# Design review: a minibinder for diphthine--ammonia ligase

The target is diphthine--ammonia ligase from Bacillaceae.

Target sequence: MKNVIVSWSGGKDSAFVLFKLMRNGEYIIKGLLSTTSEETKRLPIHEVSTSLIQEQATSIGLPLFEVSLPSNANNDLYKKTLKKQFDQFKNNDVYTIIYADLFLEDIKVFRDQLLSEVGMIGEYPLWGRNTSALAEDFISKGFEAIVTTIDAEKLPSEMVGKLYNKSFLENLPEGVDPCGENGEFHTFVFNGPLFQYSIPFSVGETFETVSGRFLHVEIHSS

Starting binder: VSDDDYFQFEYLTADEDGRTYLSARRGDKEFRFVMYYDDDGIMQIEALDDDEDVDEYMLKLVLFLQ

Here is the predicted structure of the unmutated complex.
Amino acid sequence: MKNVIVSWSGGKDSAFVLFKLMRNGEYIIKGLLSTTSEETKRLPIHEVSTSLIQEQATSIGLPLFEVSLPSNANNDLYKKTLKKQFDQFKNNDVYTIIYADLFLEDIKVFRDQLLSEVGMIGEYPLWGRNTSALAEDFISKGFEAIVTTIDAEKLPSEMVGKLYNKSFLENLPEGVDPCGENGEFHTFVFNGPLFQYSIPFSVGETFETVSGRFLHVEIHSS
Amino acid sequence: VSDDDYFQFEYLTADEDGRTYLSARRGDKEFRFVMYYDDDGIMQIEALDDDEDVDEYMLKLVLFLQ
């Protein structure tokens, strides 16, 4: 059995990969890893608070390792901060990070190059799987998620804040990946087979990032 | 895989106002962006170059920042 850390976005893909690995028995899951903003206390781009990510980890029963970066980080600080965390993993016999990426080759290449520089290995257990089948399997397993982010050029604005369920999939515009792998949408998972209890949260206001390209809904710990 | 086929990004520098400058590159094209948090604490990304491909590179940069 191999000791691994699972890269954790709080969304459906990282939750589903964790679920698959816990059932497989090939891995010992040592914890979850998230990169966060020091200033906002959120995961960048997803814009979900670190307190909600910690609540997920607590409900799952796994430690959360947070790499917190200032907004003015340069390459040297970014790499030094990551290397410090990865050295701690290696001291605990962890050399593998699990990513939930599905088909974006350039993201995989970037991750593999970065990990190689710090003596780590990336694995991608969902790579190349049919994304329609993954989306339906996720829902059929009883996971519950809210859509927290959409690309407003790809999806209608009313779809932000909806539950990620069969109806959501049926209403996706043509050409939108059902797992949102091209950045079409992001999710926050609040219940399902991993969780000892449903994550309490409330829905707040919508807001925009990247000059209105992405529309988000705030979610708050409750 | 080679630099020619895949997007790569780099943190370039940051200024005293807390703005972070980044690049997204594929092959012989490279575009620069500035990332910052506005007065409401909302993350914004703006392109520093003007080209028909800039939006594609910006979207890939966003994926890299996740």
């Amino acid at each position: 059995m191999k000791n691994v850390i699972v890269s954790w976005s709080g969304g459906k893909d990282s939750a589903f990969v964790l679920f698959k690995l816990m059932r497989n028995g090939e891995y010992i899951i040592k914890g979850l890893l998230s990169t966060t903003s020091e200033e906002t206390k959120r995961l960048p781009i997803h814009e979900v608070s670190t307190s909600l990510i910690q609540e997920q980890a607590t409900s799952i029963g796994l430690p959360l390792f947070e790499v917190s970066l200032p907004s003015n980080a340069n390459n040297d600080l970014y790499k030094k901060t990551l290397k410090k965390q990865f050295d701690q993993f290696k001291n605990n016999d962890v050399y593998t990070i699990i990513y939930a990426d599905l088909f974006l080759e350039d993201i995989k290449v970037f991750r593999d190059q970065l990990l190689s520089e710090v003596g780590m290995i990336g694995e991608y257990p969902l790579w190349g799987r049919n994304t329609s089948a993954l989306a339906e399997d996720f829902i059929s397993k009883g996971f519950e998620a809210i859509v927290t982010t959409i690309d407003a050029e790809k999806l209608p604005s009313e779809m932000v804040g909806k539950l990620y369920n069969k109806s959501f999939l049926e209403n996706l515009p043509e050409g939108v990946d059902p797992c949102g792998e091209n950045g079409e949408f992001h999710t926050f998972v609040f219940n399902g087979p991993l969780f000892q209890y449903s994550i309490p949260f409330s829905v707040g206001e919508t807001f925009e990032t990247v000059s209105g390209r992405f529309l988000h809904v705030e979610i708050h710990s409750s | 895989v080679s630099d020619d086929d895949y997007f790569q990004f780099e943190y370039l520098t940051a200024d005293e106002d807390g703005r972070t400058y980044l690049s997204a590159r594929r092959g012989d094209k490279e575009f620069r962006f500035v990332m910052y948090y506005d007065d409401d604490g909302i993350m914004q990304i703006e392109a520093l170059d003007d080209d028909e491909d800039v939006d594609e590179y910006m979207l890939k940069l966003v994926l890299f920042l996740q």

Every structure and outcome here is a model's prediction rather than an experimental result.

## Round 1: V1T

Binder Val1, in the N-terminal loop, makes no lasting target contact. Predicted affinity for V1T is flat, and the starting design remains the template. Threonine is equally unengaged, which probably explains the tie.

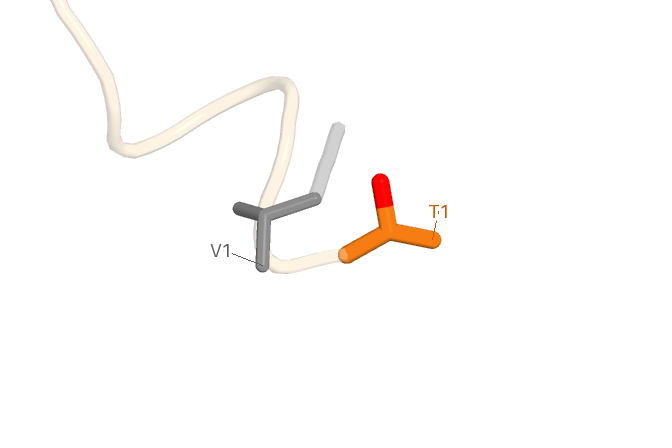
V1T with the old binder overlaid on the new pose, old side chain gray and new orange; target residues, blue elsewhere, are too distant to draw. Dashes in these pictures mark polar contacts in a single prediction; the discussion ignores those that don't recur across predictions.

## Round 2: M43E

Binder Met43, on strand 4, rests against target Ile45. Introduced into the binder, M43E conserves predicted affinity and is not kept. Glutamate sits near the like-charged target Glu47, a cost that new hydrogen bonds elsewhere may offset.

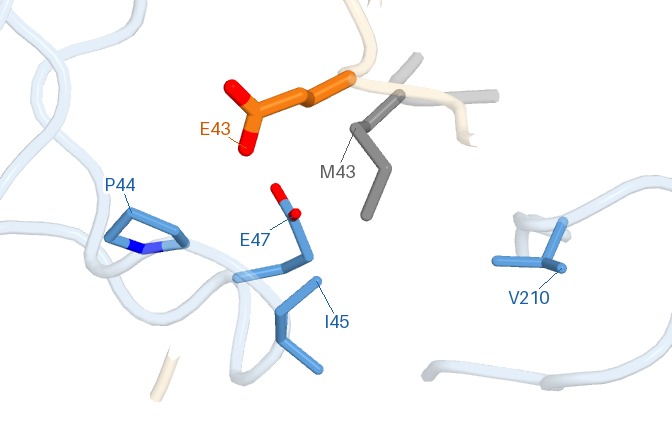
M43E beside target Pro44, Ile45, Glu47 and Val210.

## Round 3: F64W

Phe64, on the binder's helix, touches target Asp106, Ile107 and Phe110. With F64W in place, the binder is predicted to bind as before, so the template stands. Tryptophan keeps only Phe110, while binder Phe9 shifts from Phe110 to Ile107, possibly compensating.

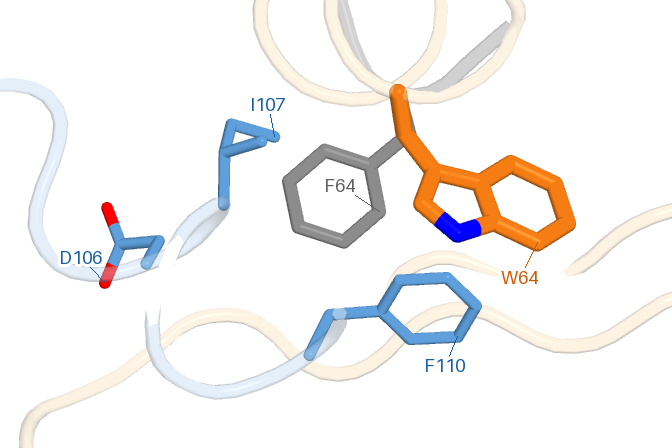
F64W beside target Asp106, Ile107 and Phe110.

## Round 4: I42R

Binder Ile42, on strand 4, lies against target Phe207 and Thr209. Predicted affinity goes up with I42R, which enters the template. Arginine retains Phe207, and the backbone of binder Phe7 gains a hydrogen bond to target Asp106. A positive charge may suit this glutamate-rich part of the target.

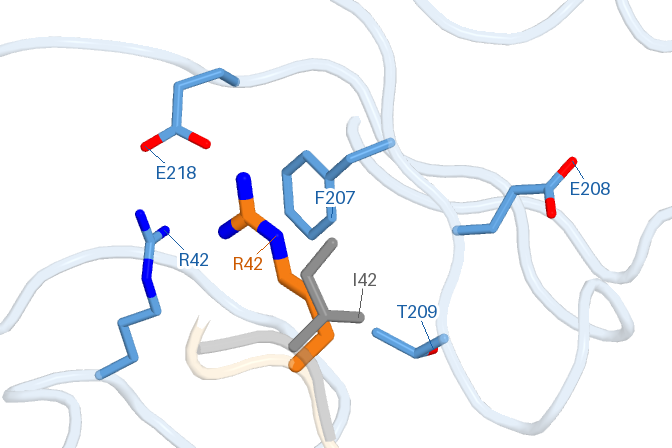
I42R beside target Arg42, Phe207, Glu208, Thr209 and Glu218.

## Round 5: F7R

Binder Phe7, in a loop, meets target Asp106 through packing and its backbone hydrogen bond. Introducing F7R severely compromises predicted affinity, and the edit is dropped. The binder cannot be placed reliably, so contacts offer no explanation.

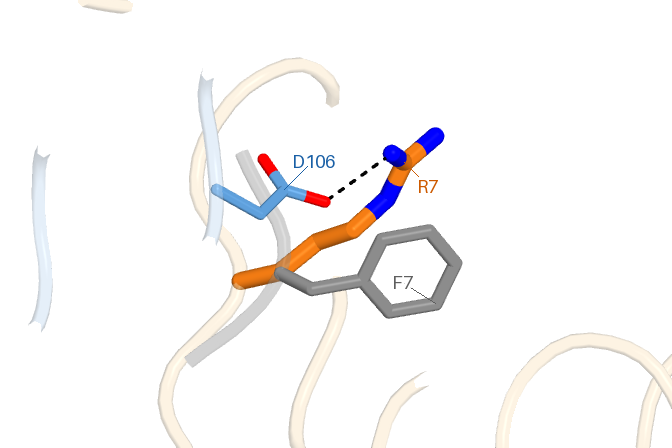
F7R beside target Asp106.

## Round 6: Y37F and L59P

Binder Tyr37, on strand 3, touches target Thr40 and Ser71; helical Leu59 touches target Arg213. With both edits, the binder is predicted to bind far more loosely, and neither is kept. No dependable pose emerges. Proline may disrupt the helix, but its effect cannot be separated from losing the tyrosine hydroxyl.

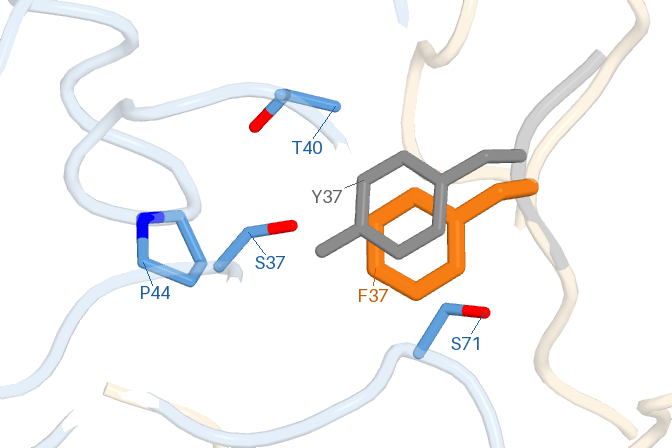
Y37F beside target Ser37, Thr40, Pro44 and Ser71.

## Round 7: Y11H and D55R

Binder Tyr11, on strand 1, contacts target Asn74, Asn75 and Tyr78. Helical Asp55 forms a salt bridge with target Arg213, near target Glu153. Predicted affinity goes down for the pair, so the template holds. Histidine keeps the asparagines but loses Tyr78, while arginine pairs with Glu153 and faces the like-charged Arg213. Either change could be responsible.

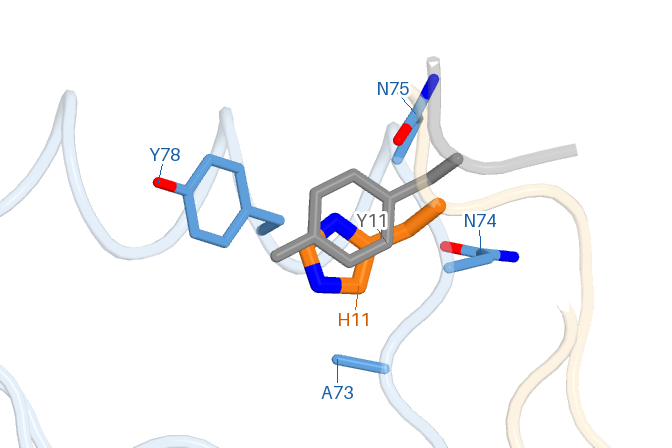
Y11H beside target Ala73, Asn74, Asn75 and Tyr78.

## Round 8: F64W

In the current template, helical Phe64 touches target Ile107 and Phe110. Introduced here, F64W again conserves predicted affinity and is left out. Tryptophan has the same partners, suggesting that its extra bulk adds little.

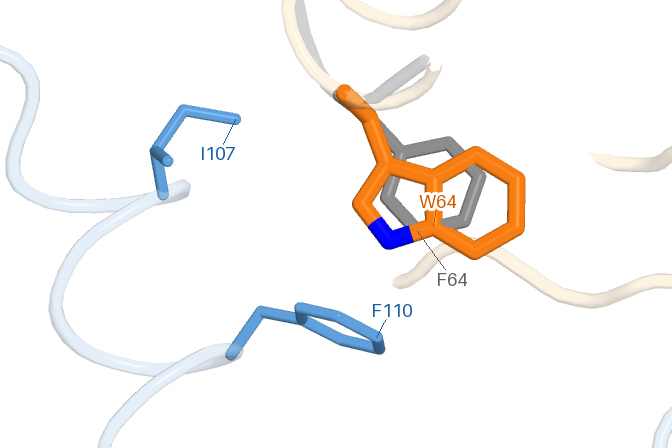
F64W beside target Ile107 and Phe110.

## Round 9: M43T

Binder Met43, on strand 4, touches target Ile45 and shares a backbone-to-backbone hydrogen bond with target Val210. Once M43T is made, the binder is predicted to bind more tightly and becomes the template. Threonine hydrogen-bonds to target Glu47 through both hydroxyl and backbone, the likely benefit. Binder Arg42 also gains a salt bridge with target Glu205.

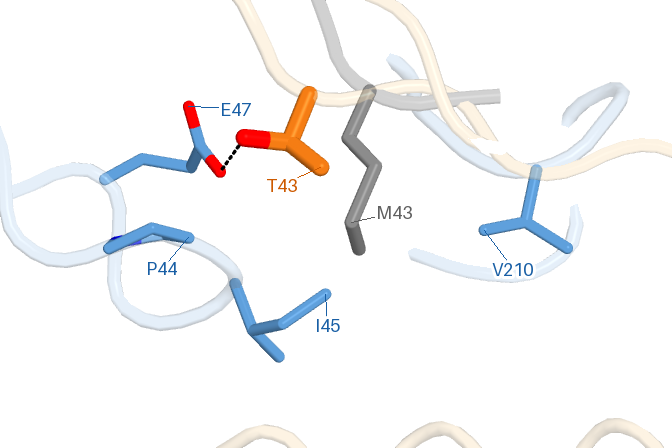
M43T beside target Pro44, Ile45, Glu47 and Val210.

## Round 10: T43R and L59W

Binder Thr43, on strand 4, bonds to target Glu47, and helical Leu59 leans on target Arg213 and Phe214. Predicted affinity falls sharply, and both edits are discarded. The pose is too uncertain to interpret, though lost hydrogen bonding and crowding by tryptophan are both plausible.

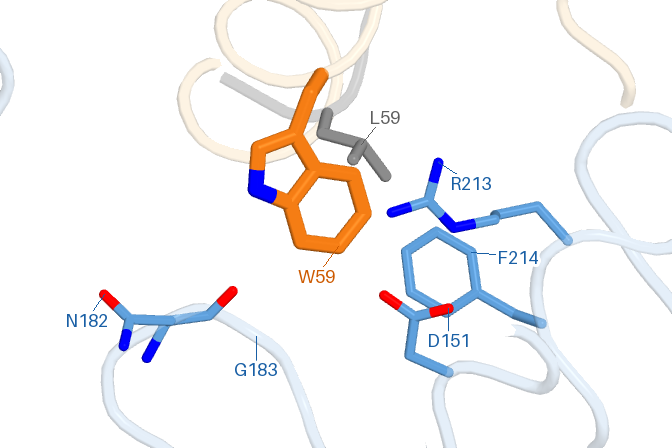
L59W beside target Asp151, Asn182, Gly183, Arg213 and Phe214.

## Round 11: Y6L and T20S

Binder Tyr6, in a loop, hydrogen-bonds to target Glu105 and touches Glu105, Asp106 and Val109. Binder Thr20, on strand 2, bonds to the target's Ser71 backbone. Together, the edits improve predicted affinity and join the template. Leucine still contacts Glu105 and Asp106, serine bonds to the backbones of target Ser71 and Ala73, and binder Phe9 regains target Phe110. These additions may help, but neither edit can be credited alone.

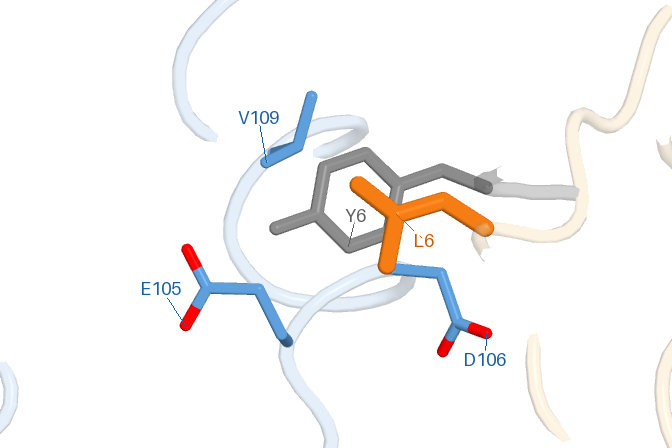
Y6L beside target Glu105, Asp106 and Val109.

## Round 12: F7S and R42L

The binder's loop residue Phe7 engages target Asp106. Binder Arg42, on strand 4, touches target Phe207 and pairs with Glu218, near the target's own Arg42. With both replaced, the binder is predicted to bind far more loosely, so the template stays. No reliable pose results, and either the lost ring or the lost charge could matter.

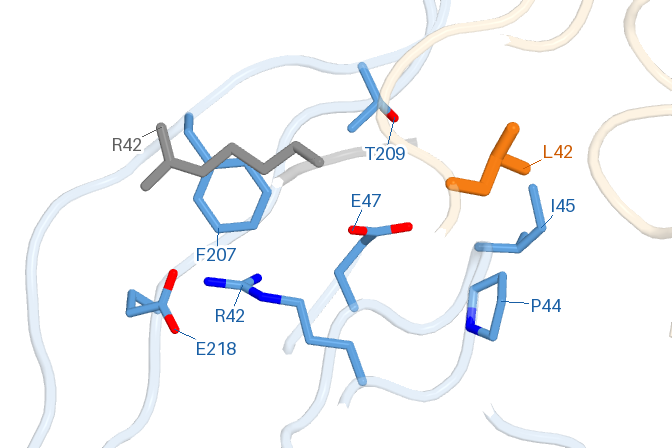
R42L overlaid on the earlier design's pose, beside target Arg42, Phe207, Thr209 and Glu218.

## Round 13: F7L

Binder Phe7 packs against and bonds to target Asp106 from its loop. Predicted affinity is down for F7L, which is set aside. Leucine only grazes Asp106, and binder Lys60 stops packing there too, suggesting that hydrophobicity alone cannot replace the ring.

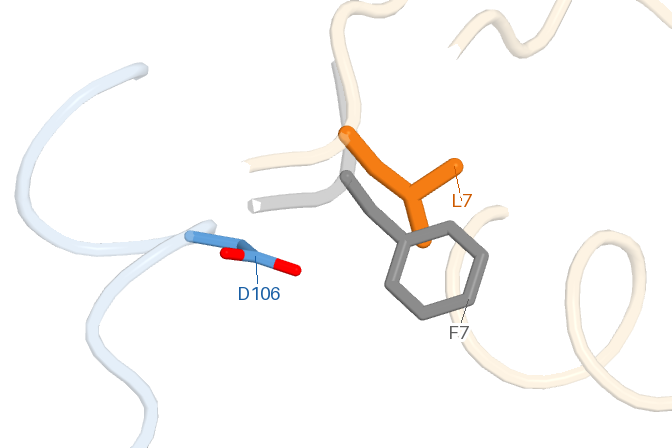
F7L beside target Asp106.

## Round 14: M58F

Met58, on the binder's helix, contacts target Val210. Introducing M58F compromises predicted affinity, so methionine stays. Phenylalanine still reaches Val210, but binder Leu59 loses target Phe214 and binder Gln44 loses its bond to the target's Glu208 backbone. The rigid ring may displace its neighbours.

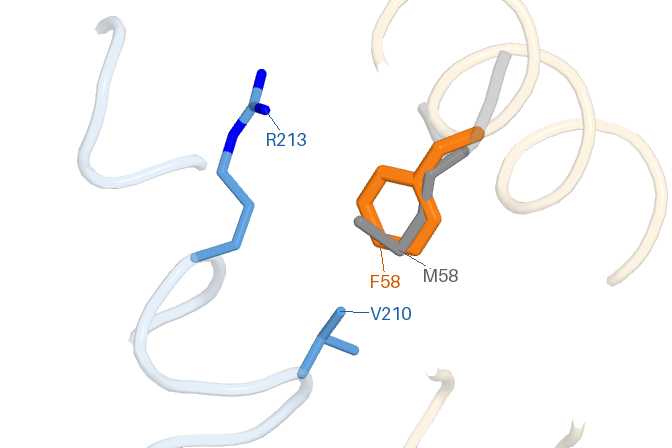
M58F beside target Val210 and Arg213.

## Round 15: T43K

Binder Thr43 hydrogen-bonds to target Glu47 from strand 4. Carrying T43K, the binder is predicted to bind far more loosely, and the edit is rejected. Lysine makes a backbone bond to target Val210 but no salt bridge with Glu47. Since glutamate matches methionine in round 2, hydrogen-bond geometry probably matters more here than opposite charge.

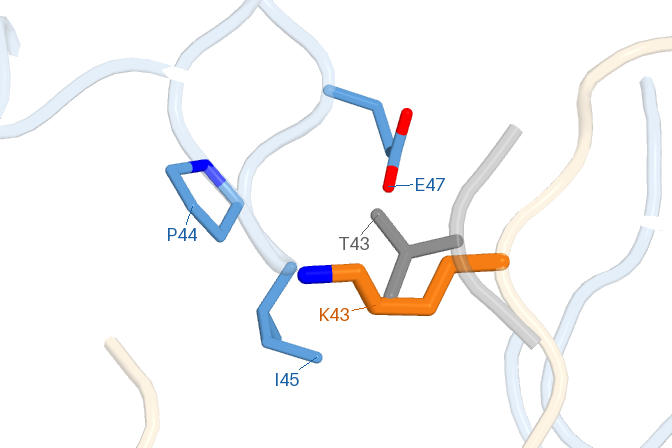
T43K beside target Pro44, Ile45 and Glu47.

## Round 16: V62R

Val62, on the binder's helix, sits against target Ile45 and Phe214. Predicted affinity rises with V62R, which enters the template. Arginine keeps both partners, probably through its aliphatic stem. Binder Thr43 and Leu63 gain packing with target Pro44 and Ile107, respectively, but other contacts disappear, leaving the cause unclear.

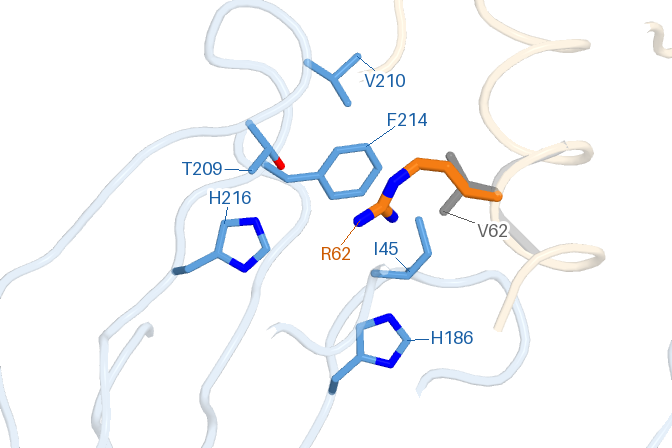
V62R beside target Ile45, His186, Phe214 and His216.

## Round 17: F7K and R62V

The binder's loop residue Phe7 engages target Asp106, while helical Arg62 touches target Ile45 and Phe214. Introduced together, the edits severely compromise predicted affinity, and neither is retained. Lysine finds no stable partner, and valine keeps only Phe214. The reversion undoes an earlier gain, and losing the ring probably adds to the cost.

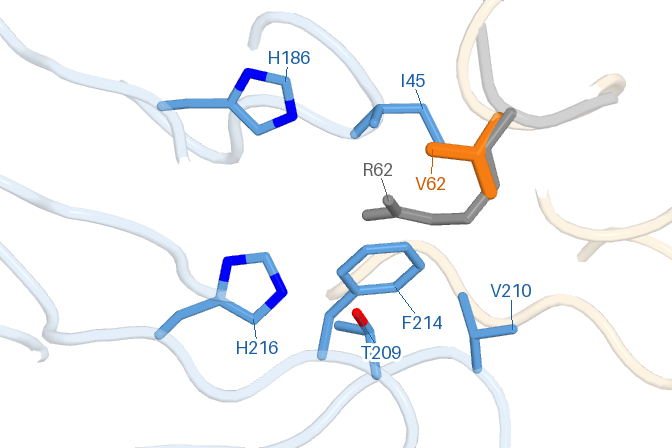
R62V beside target Ile45, His186, Phe214 and His216.

## Final design: Y6L, T20S, I42R, M43T and V62R

The best design is the template from round 16, with a confidently modelled interface and far better predicted binding than the start.

Final binder: VSDDDLFQFEYLTADEDGRSYLSARRGDKEFRFVMYYDDDGRTQIEALDDDEDVDEYMLKLRLFLQ

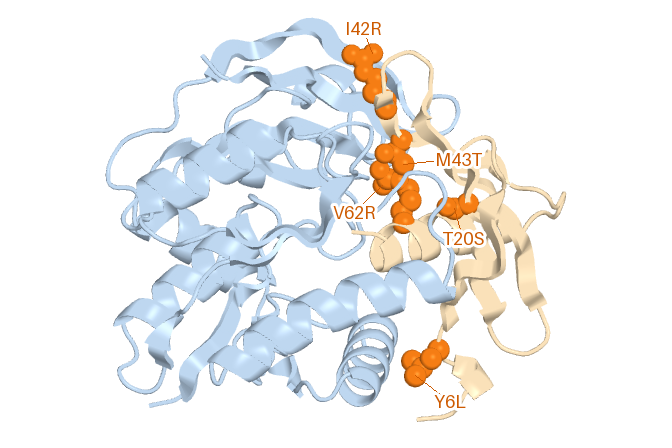
The final complex, with the target pale blue, the binder pale orange and side chains changed from the start as orange spheres.

## What this target wants from a binder

The predictions favor phenylalanine at binder position 7 against target Asp106, and a small hydroxyl side chain, threonine, at 43 to bond with target Glu47. Arginine suits position 42, beside target Phe207 and Glu218, and position 62, across target Ile45 and Phe214. Flexible methionine is preferred to phenylalanine at 58. Binder Leu6 and Ser20 are supported only as a pair.

The binder's aromatic Phe9, Tyr11, Tyr37 and Phe64 and aliphatic Leu59 and Leu63 supply further modelled packing, though their individual contributions are unresolved. Tryptophan at 64 offers no predicted advantage.

The predictions argue against replacing Phe7, and against adding positive charge merely because a target acid is close: every variant with lysine or arginine at 7 or 43 fares far worse. Proline and tryptophan at 59 also warrant caution, although each appears only alongside another edit.